# Nanobody Substitutions at the Surface of a Phospholipase D-like Protein

The starting design was a 126-residue nanobody that laid its CDR3 loop alongside a strand of its target, a bacterial phospholipase D-like domain-containing protein. All structures and binding changes described here are a computational model's predictions, not observations.

Target sequence: MSFETRRIFKSAVTSQNLIRELLQMMLLGELLAPGGERAWLVSPWISNVVLFDNRAGGFGSINPEWGSREIRLVEVLTDVMARGTALGIATSLDDHNDPLIDALTTAADEAGLTGKLCVVRRQHLHIKGLLLKRGLLTGSMNLTYNGLELNDEMVVYDTTPKTLAEARINFESYVGAAA

Starting design: QVQLQESGGGLVQPGGSLRLSCAASGFTFSKSYMYWVRQAPEKGLEWVSTIHPDGSKTYYKDSVKGRFTVSRDNAKNTLYLQMNSLKPEDAAQYYCAKTGPDIVFVHAPGATFAYRGQGTQVTVSS

Backbone model:
């Protein structure tokens, strides 16, 4: 098995679907092989952004209940949990995050998944990362419309076991509240 | 310094009710998220409920939803847990808790808490 570290640059001037496609690949991989260690989504700002455009039915085999519509982050994360992966969310205390947190906690509540969801807010959070079983995405990008569509961004995709383990130690510390 | 003192525990029959109280001092209670957690014998600490500083939002673990209601009185610096339809699995030492000022747990399965009181025992007869 080969391991990689890959840097990806996005600008508003270039047609840049690469980061969105990478997010799609990462999340689809988790949906297809659920369970194991907790997934972590860490970002100072998170919005319930569109992740999959299923209006033409291209992703119908992934979740038949998605239907012919755009599929947003909360639905994808809820499906990740429903298939067996526990999820941790860490954001800043900024009110920007309230709609995402409310939607995700409501969805988990309605689906009986609150035992699989941890949501932490932290005053000085500046880290951005998506840690899944198979890879880690880090870099400059908040998971928001601006991060995906408008801002110049650089992200690092890493599958190196040592790097994933180090990120996991850091992110898991978020649920151990310090004095 | 932060002080939390729980009361209201006791022995009840299955299906019974209890109301726990937590008196708080040493911090600005009305600006703090507050939590109920519990610990049964031979088990780790278990998150039960979270409440927003103004009382507007509440969150519960799945197994207590619909049976437990968290509330607060910011004028009295007091946190409450109304427990209805108690089951043997609810028997535990119950603690009110808070985090430090920089951390908020909205849903907290598996979290640990730096500040909690001595707790109050809830026993449900079988």
């Amino acid at each position: 098995m080969s391991f990689e570290t890959r840097r990806i640059f996005k600008s508003a001037v270039t047609s840049q679907n690469l980061i969105r496609e990478l997010l799609q690949m990462m999340l689809l991989g988790e949906l297809l092989a659920p369970g194991g260690e907790r997934a972590w989504l860490v970002s100072p700002w998170i919005s319930n952004v569109v992740l999959f455009d299923n209006r033409a039915g291209g992703f119908g085999s992934i979740n038949p209940e998605w239907g012919s519509r755009e599929i947003r982050l909360v639905e994808v994360l809820t499906d990740v949990m429903a298939r067996g992966t526990a999820l941790g969310i860490a954001t800043s205390l900024d009110d920007h995050n309230d709609p995402l947190i409310d939607a995700l906690t409501t969805a988990a509540d309605e689906a009986g998944l609150t035992g699989k969801l941890c949501v932490v807010r932290r005053q000085h959070l500046h880290i951005k990362g998506l840690l899944l079983k198979r890879g880690l995405l880090t870099g400059s990008m908040n998971l928001t419309y601006n991060g995906l569509e408008l801002n110049d961004e650089m992200v690092v995709y890493d599958t190196t076991p040592k790097t994933l383990a180090e990120a996991r130690i850091n992110f898991e510390s978020y649920v151990g509240a310090a004095a | 310094q932060v002080q939390l003192q729980e009361s209201g525990g006791g022995l009840v029959q299955p299906g019974g009710s209890l109301r726990l109280s937590c008196a708080a001092s040493g911090f600005t209670f009305s600006k703090s998220y507050m939590y109920w957690v519990r610990q049964a014998p031979e088990k780790g600490l278990e998150w039960v409920s979270t409440i927003h500083p103004d009382g507007s939002k509440t969150y519960y673990k799945d197994s207590v939803k619909g049976r437990f209601t968290v509330s607060r009185d910011n004028a009295k610096n007091t946190l409450y847990l109304q427990m209805n339809s108690l089951k043997p699995e609810d028997a535990a030492q119950y603690y009110c808790a808070k985090t430090g000022p920089d951390i908020v747990f909205v849903h907290a399965p598996g979290a640990t808490f730096a500040y909690r009181g001595q707790g109050t025992q809830v026993t449900v007869s079988s």

Numbering is sequential along each chain and follows no antibody scheme.

Binder residues D102, V104, V106 and H107 paired through backbone hydrogen bonds with target Q123, R121 and V119, much as a strand joins a sheet. Further along CDR3, T112 bonded to the backbone near the target's C-terminus. Outside the loop, binder K57 and K65 formed salt bridges with target D102 and D109, respectively, while binder Y59 rested on target T105 and binder D62 hydrogen-bonded to target T114.

## Step 1: F105N

The CDR3 substitution F105N scored far below the starting design. Phenylalanine had covered a hydrophobic patch made of target V120, V175 and A177. With asparagine, the model could not place the binder reliably, so the new contacts were unknown. A small polar amide was probably a poor replacement for the ring on this surface.

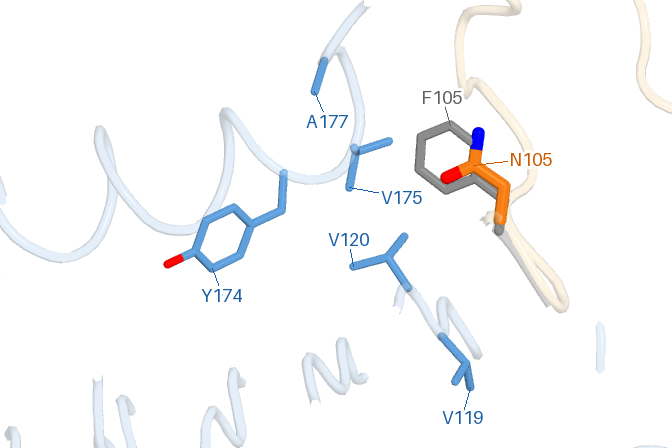
F105N near target V120, V175 and A177, with the old side chain in gray, the new one in orange and target residues in blue. Only one of the repeated predictions is pictured each time, with dashes for its possible hydrogen bonds; the text follows the consensus of the predictions, so the two can differ.

## Step 2: H107G

H107G was disfavored by the calculation relative to the starting design. Glycine kept the backbone bond to target V119 but gave up histidine's packing against target T105, T114 and L117. Binder T112 also lost a hydrogen bond to target A177. Backbone pairing alone appeared insufficient here, and glycine's flexibility may have added to the cost.

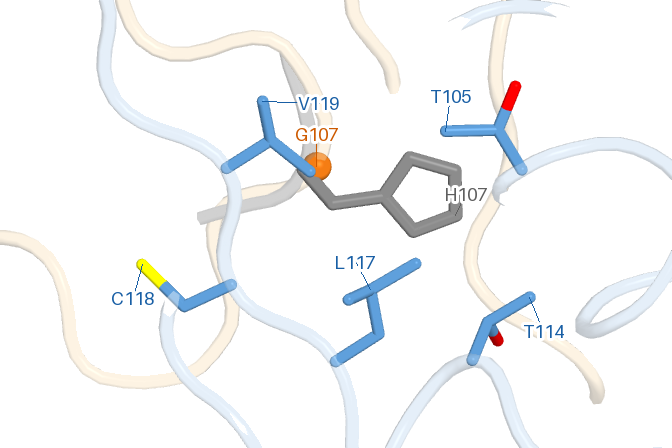
H107G beside target T105, T114, L117 and V119.

## Step 3: P109S

With P109S, the nanobody was less likely to bind than the starting design, by the model. Proline had lain against target G115 and L117; serine hydrogen-bonded to the G115 backbone but no longer reached L117. Contacts elsewhere were both gained and lost. The new bond may not have repaid the loss of proline's nonpolar surface and rigidity.

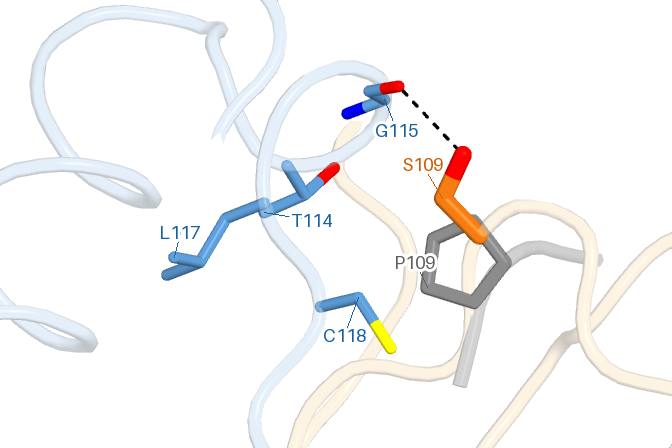
P109S next to target G115, L117 and C118.

## Step 4: A111L

A111L was far inferior to the starting design by the score. Alanine had only grazed target V175. Leucine packed against it, but the neighboring binder T112 lost its backbone bond to that same residue. The extra bulk probably pushed the loop away from a more valuable interaction.

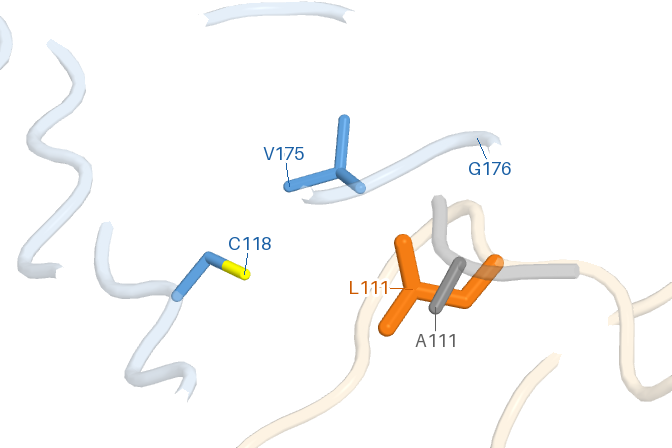
A111L with target C118, V175 and G176.

## Step 5: A111N

At the same position, A111N was expected to hurt binding greatly. Asparagine found no lasting partner on the target, and the distant framework residue D62 lost several interactions with target G112 and T114, suggesting a shifted pose. Since both a nonpolar and a polar replacement had fared badly, alanine's small size seemed to matter.

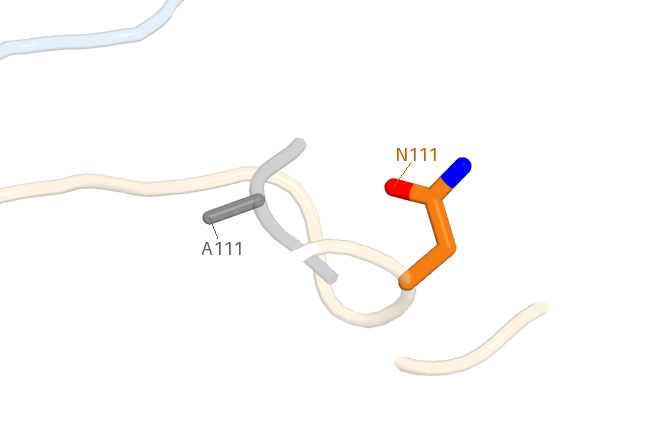
A111N, with the old binder laid onto the new pose and no target residue close enough to draw.

## Step 6: V106F

The calculation strongly disfavored V106F against the starting design. Phenylalanine touched the same target residues as valine, I101, V119 and R121, and kept its backbone bond. However, binder H107 lost its own bond to target V119, and binder D62 lost part of its hold. The ring was probably too large to fit without disturbing the strand pairing.

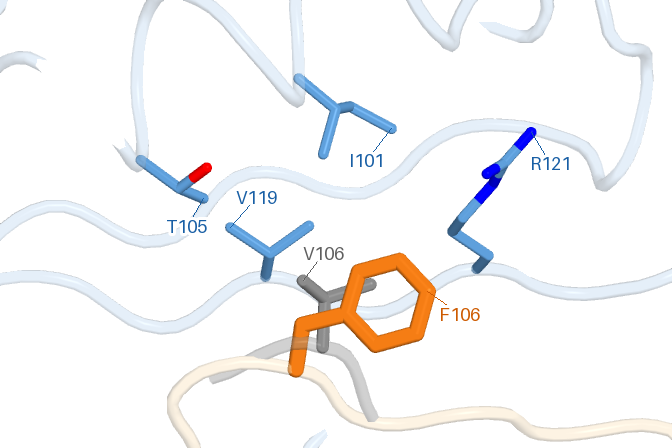
V106F among target I101, V119 and R121.

## Step 7: H107Y

H107Y scored above the starting design and was carried forward in the best design so far. Tyrosine preserved histidine's packing on target T105, T114 and L117 and its pairing with V119, and added a hydrogen bond to the T105 backbone. Binder P109 gained contact with target C118, while binder Y59 left target T105. The longer, hydroxyl-bearing ring seemed well suited to bridging the target's strand and helix.

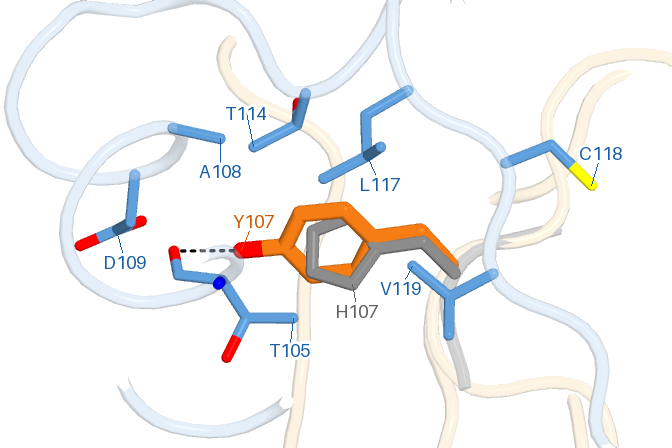
H107Y with target T105, T114, L117 and V119.

## Step 8: I103T

Added to H107Y, I103T was favored by the calculation and was also kept. Isoleucine had merely brushed target V120, R121 and R122, whereas threonine hydrogen-bonded to R122. Binder Y59 also returned to target T105. Threonine retains the branched shape that suits a strand, and its hydroxyl plausibly made a better neighbor for arginine.

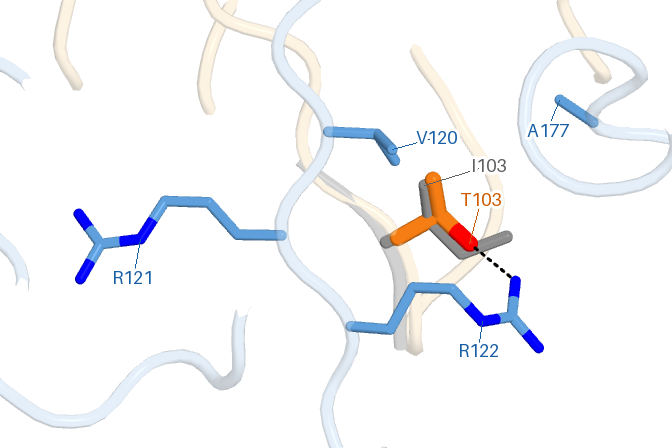
I103T alongside target V120, R121 and R122.

## Step 9: Y107R

Y107R left the nanobody much less likely to bind, by the model, than the best design so far. Arginine formed a salt bridge with target D109 and packed on T105, C118 and V119, but lost tyrosine's contacts with T114 and L117 and its bond to the T105 backbone. Despite further packing gains elsewhere, a flexible charged chain apparently could not replace the fitted ring.

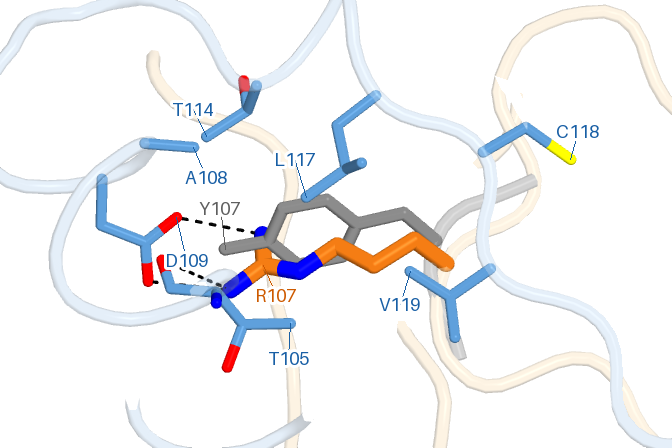
Y107R near target T105, D109, T114 and L117.

## Step 10: F105W

F105W scored far below the best design so far. Tryptophan kept phenylalanine's contacts with target V120 and V175 and also reached C118 and Y174. Meanwhile, binder P109 came away from target G115 and C118, and binder D102 stopped packing on target Q123. The larger ring seemed to gain its contacts by unsettling the loop on either side.

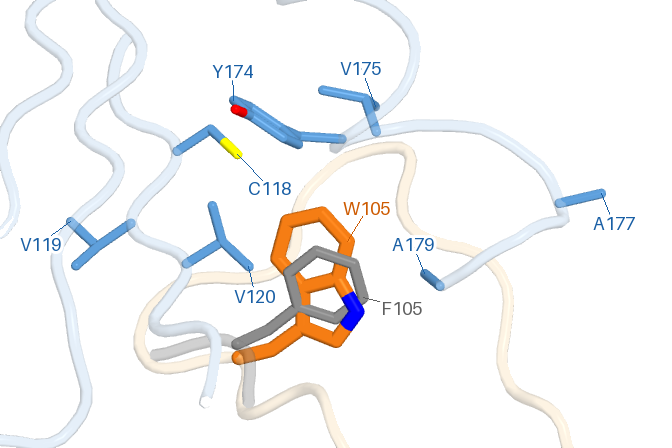
F105W against target C118, V120, Y174 and V175.

## Step 11: T112P

T112P was expected to hurt binding severely. Threonine had hydrogen-bonded to the backbone of target V175 and A177, while proline only rested against G176 and A177. Proline has neither a backbone amide hydrogen nor a hydroxyl, which probably explained why it could not anchor this end of CDR3.

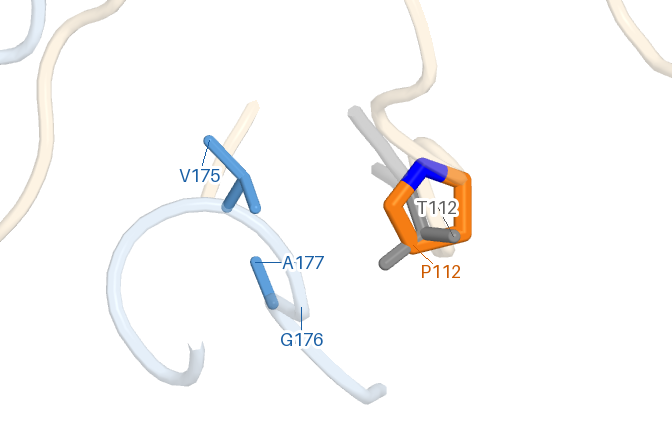
T112P beside target V175, G176 and A177.

## Step 12: V104Y

V104Y scored about level with the best design so far and was not adopted. Like valine, tyrosine packed on target L93 and paired with the R121 backbone, although binder Y59 lost its contact with target T105. The position apparently had room for a ring but offered it nothing extra.

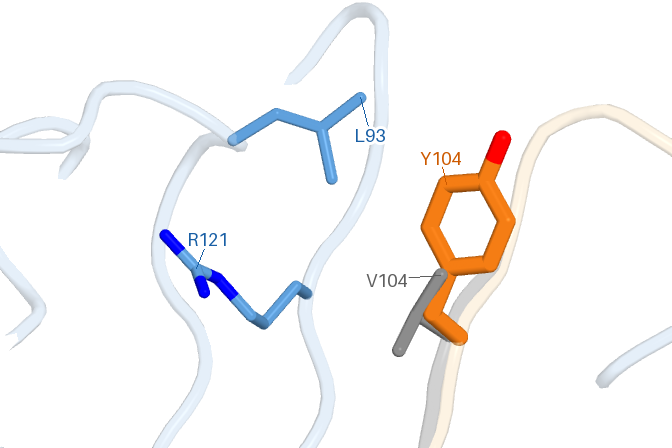
V104Y with target L93 and R121.

## Step 13: Y59S

In CDR2, Y59S was strongly disfavored by the calculation. Tyrosine had leaned on T105 in the target's helix, and serine made no stable contact. That contact had vanished in other steps without such a penalty, so its loss did not fully explain the result. The ring may also have supported the nanobody's own structure.

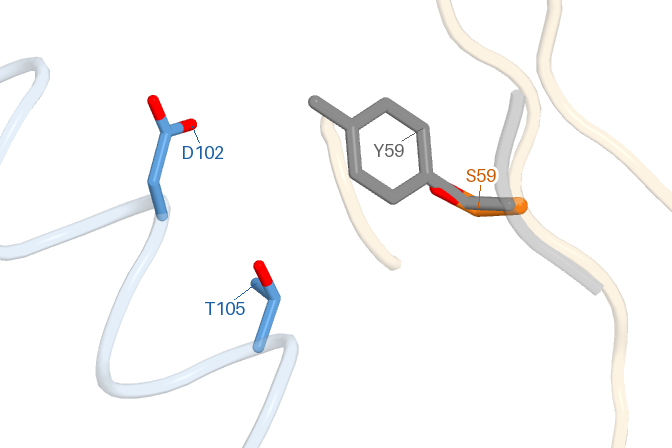
Y59S opposite target D102 and T105.

## Step 14: G110W

G110W was superior by the score and joined H107Y and I103T in the best design so far. Glycine had scarcely met target V175. Tryptophan spread across target R38, A86, L87, K116, L117 and C118, a surface where nonpolar groups and the long stems of basic side chains can accommodate an indole ring. This packing apparently outweighed the contacts lost between binder Y59 and target T105 and between binder V106 and target I101.

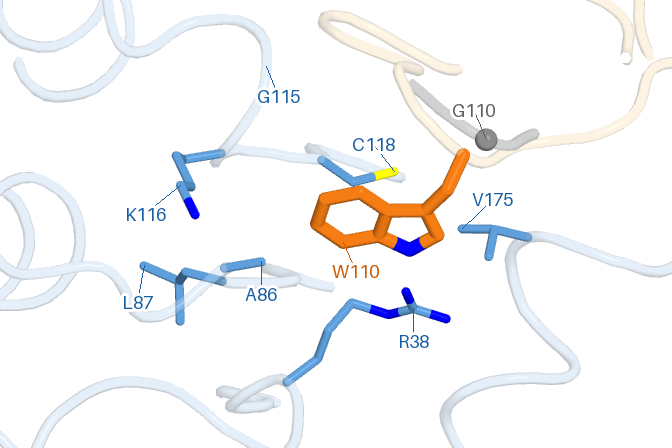
G110W among target R38, A86, L87, K116 and C118.

## Step 15: V106T

By the model, the V106T variant was less likely to bind than the best design so far. Threonine held the backbone bond to target V119 but lost valine's packing on it, and binder V104 shifted from target L93 to R121. Because valine and threonine are similar in shape, the likely cost was placing a hydroxyl in a nonpolar site.

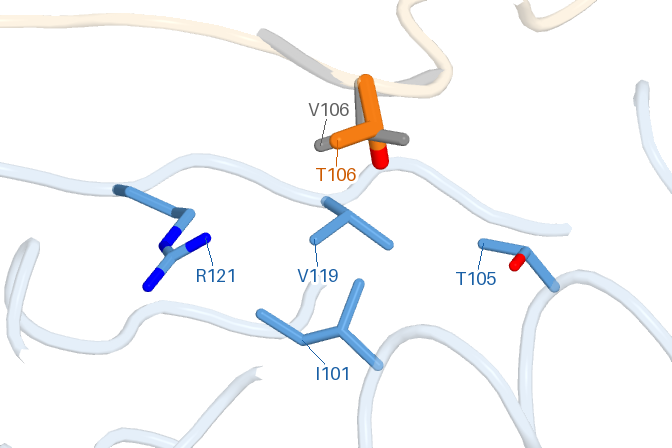
V106T near target I101, V119 and R121.

## Step 16: T103D

T103D was far inferior by the score to the best design so far. Aspartate replaced threonine's hydrogen bond to target R122 with packing and a salt bridge, while binder K65 stopped packing on target D109. These contacts did not readily explain so large a drop. Aspartate's poor fit to strand geometry, or the cost of desolvating its charge, may have contributed.

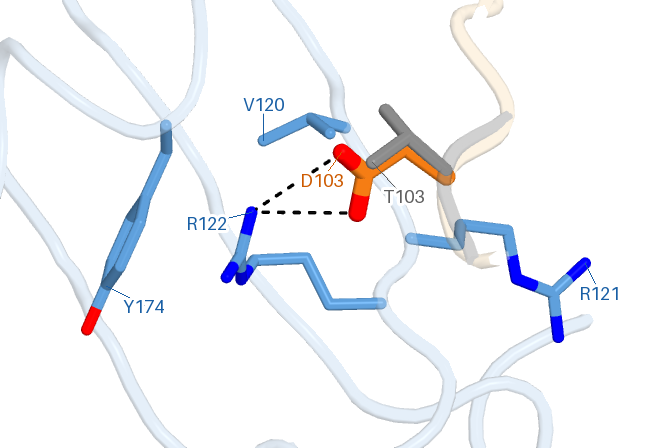
T103D with target V120, R122 and Y174.

## Step 17: W110L

The calculation heavily disfavored W110L. Tryptophan's broad packing gave way to glancing contact with target R38 and V175, and the return of binder Y59 to target T105 did not compensate. Hydrophobicity alone seemed inadequate without the reach and flat face of the indole.

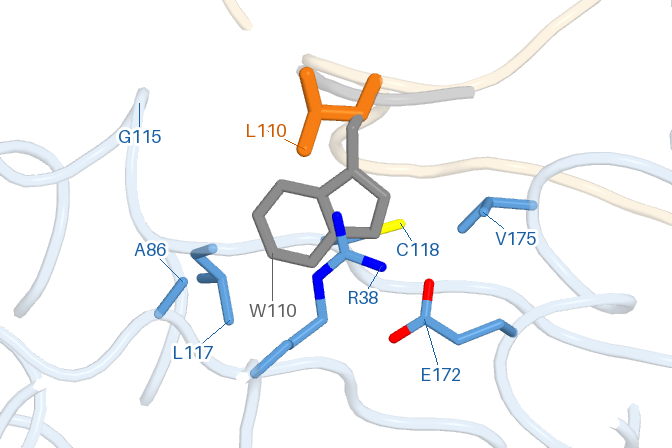
W110L near target R38, A86, L117 and V175.

## Step 18: T103V

T103V was roughly neutral by the score, and threonine was retained. Valine lost the hydrogen bond to target R122 and only skimmed V120, R121 and R122. The bond therefore appeared dispensable, and the gain in step 8 may have owed more to replacing isoleucine with a smaller branched residue.

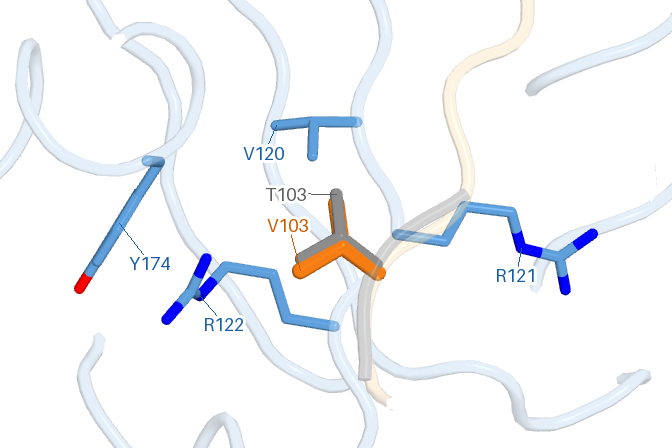
T103V alongside target V120, R121 and R122.

## The final design and what the target wants

The best design overall combined I103T, H107Y and G110W. It scored far above the starting design, and its interface was predicted with confidence.

Final design: QVQLQESGGGLVQPGGSLRLSCAASGFTFSKSYMYWVRQAPEKGLEWVSTIHPDGSKTYYKDSVKGRFTVSRDNAKNTLYLQMNSLKPEDAAQYYCAKTGPDTVFVYAPWATFAYRGQGTQVTVSS

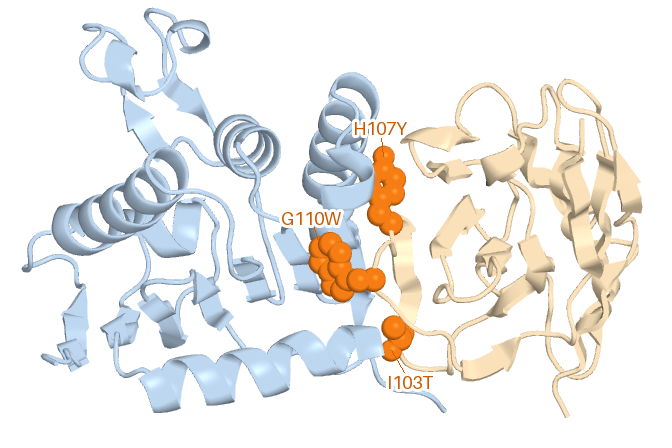
The whole final complex, with the target in pale blue, the binder in pale orange and the side chains changed by I103T, H107Y and G110W as orange spheres.

The predictions favored a CDR3 that paired with the target backbone from V119 to Q123 and was anchored to target V175 through binder T112. Aromatic binder residues supplied much of the packing: phenylalanine at 105 on target V120 and V175, tyrosine at 107 between the target's strand and helix, and tryptophan at 110 across the patch around target A86 and L117.

Around these rings, the model preferred compact binder residues: threonine or valine at 103, valine at 106, proline at 109 and alanine at 111. Position 104 accepted either valine or tyrosine. Outside CDR3, tyrosine was favored over serine at 59, while K57, D62 and K65 provided polar contacts but were never varied.

The predictions argued against extra bulk at binder positions 105, 106 and 111, polar replacements at 105 and 106, loss of the rings at 107 and 110, and proline at 112. Charged residues at 103 and 107 were disfavored even though they formed salt bridges. New contacts tended to be rewarded only when the backbone pairing and most of the existing packing survived.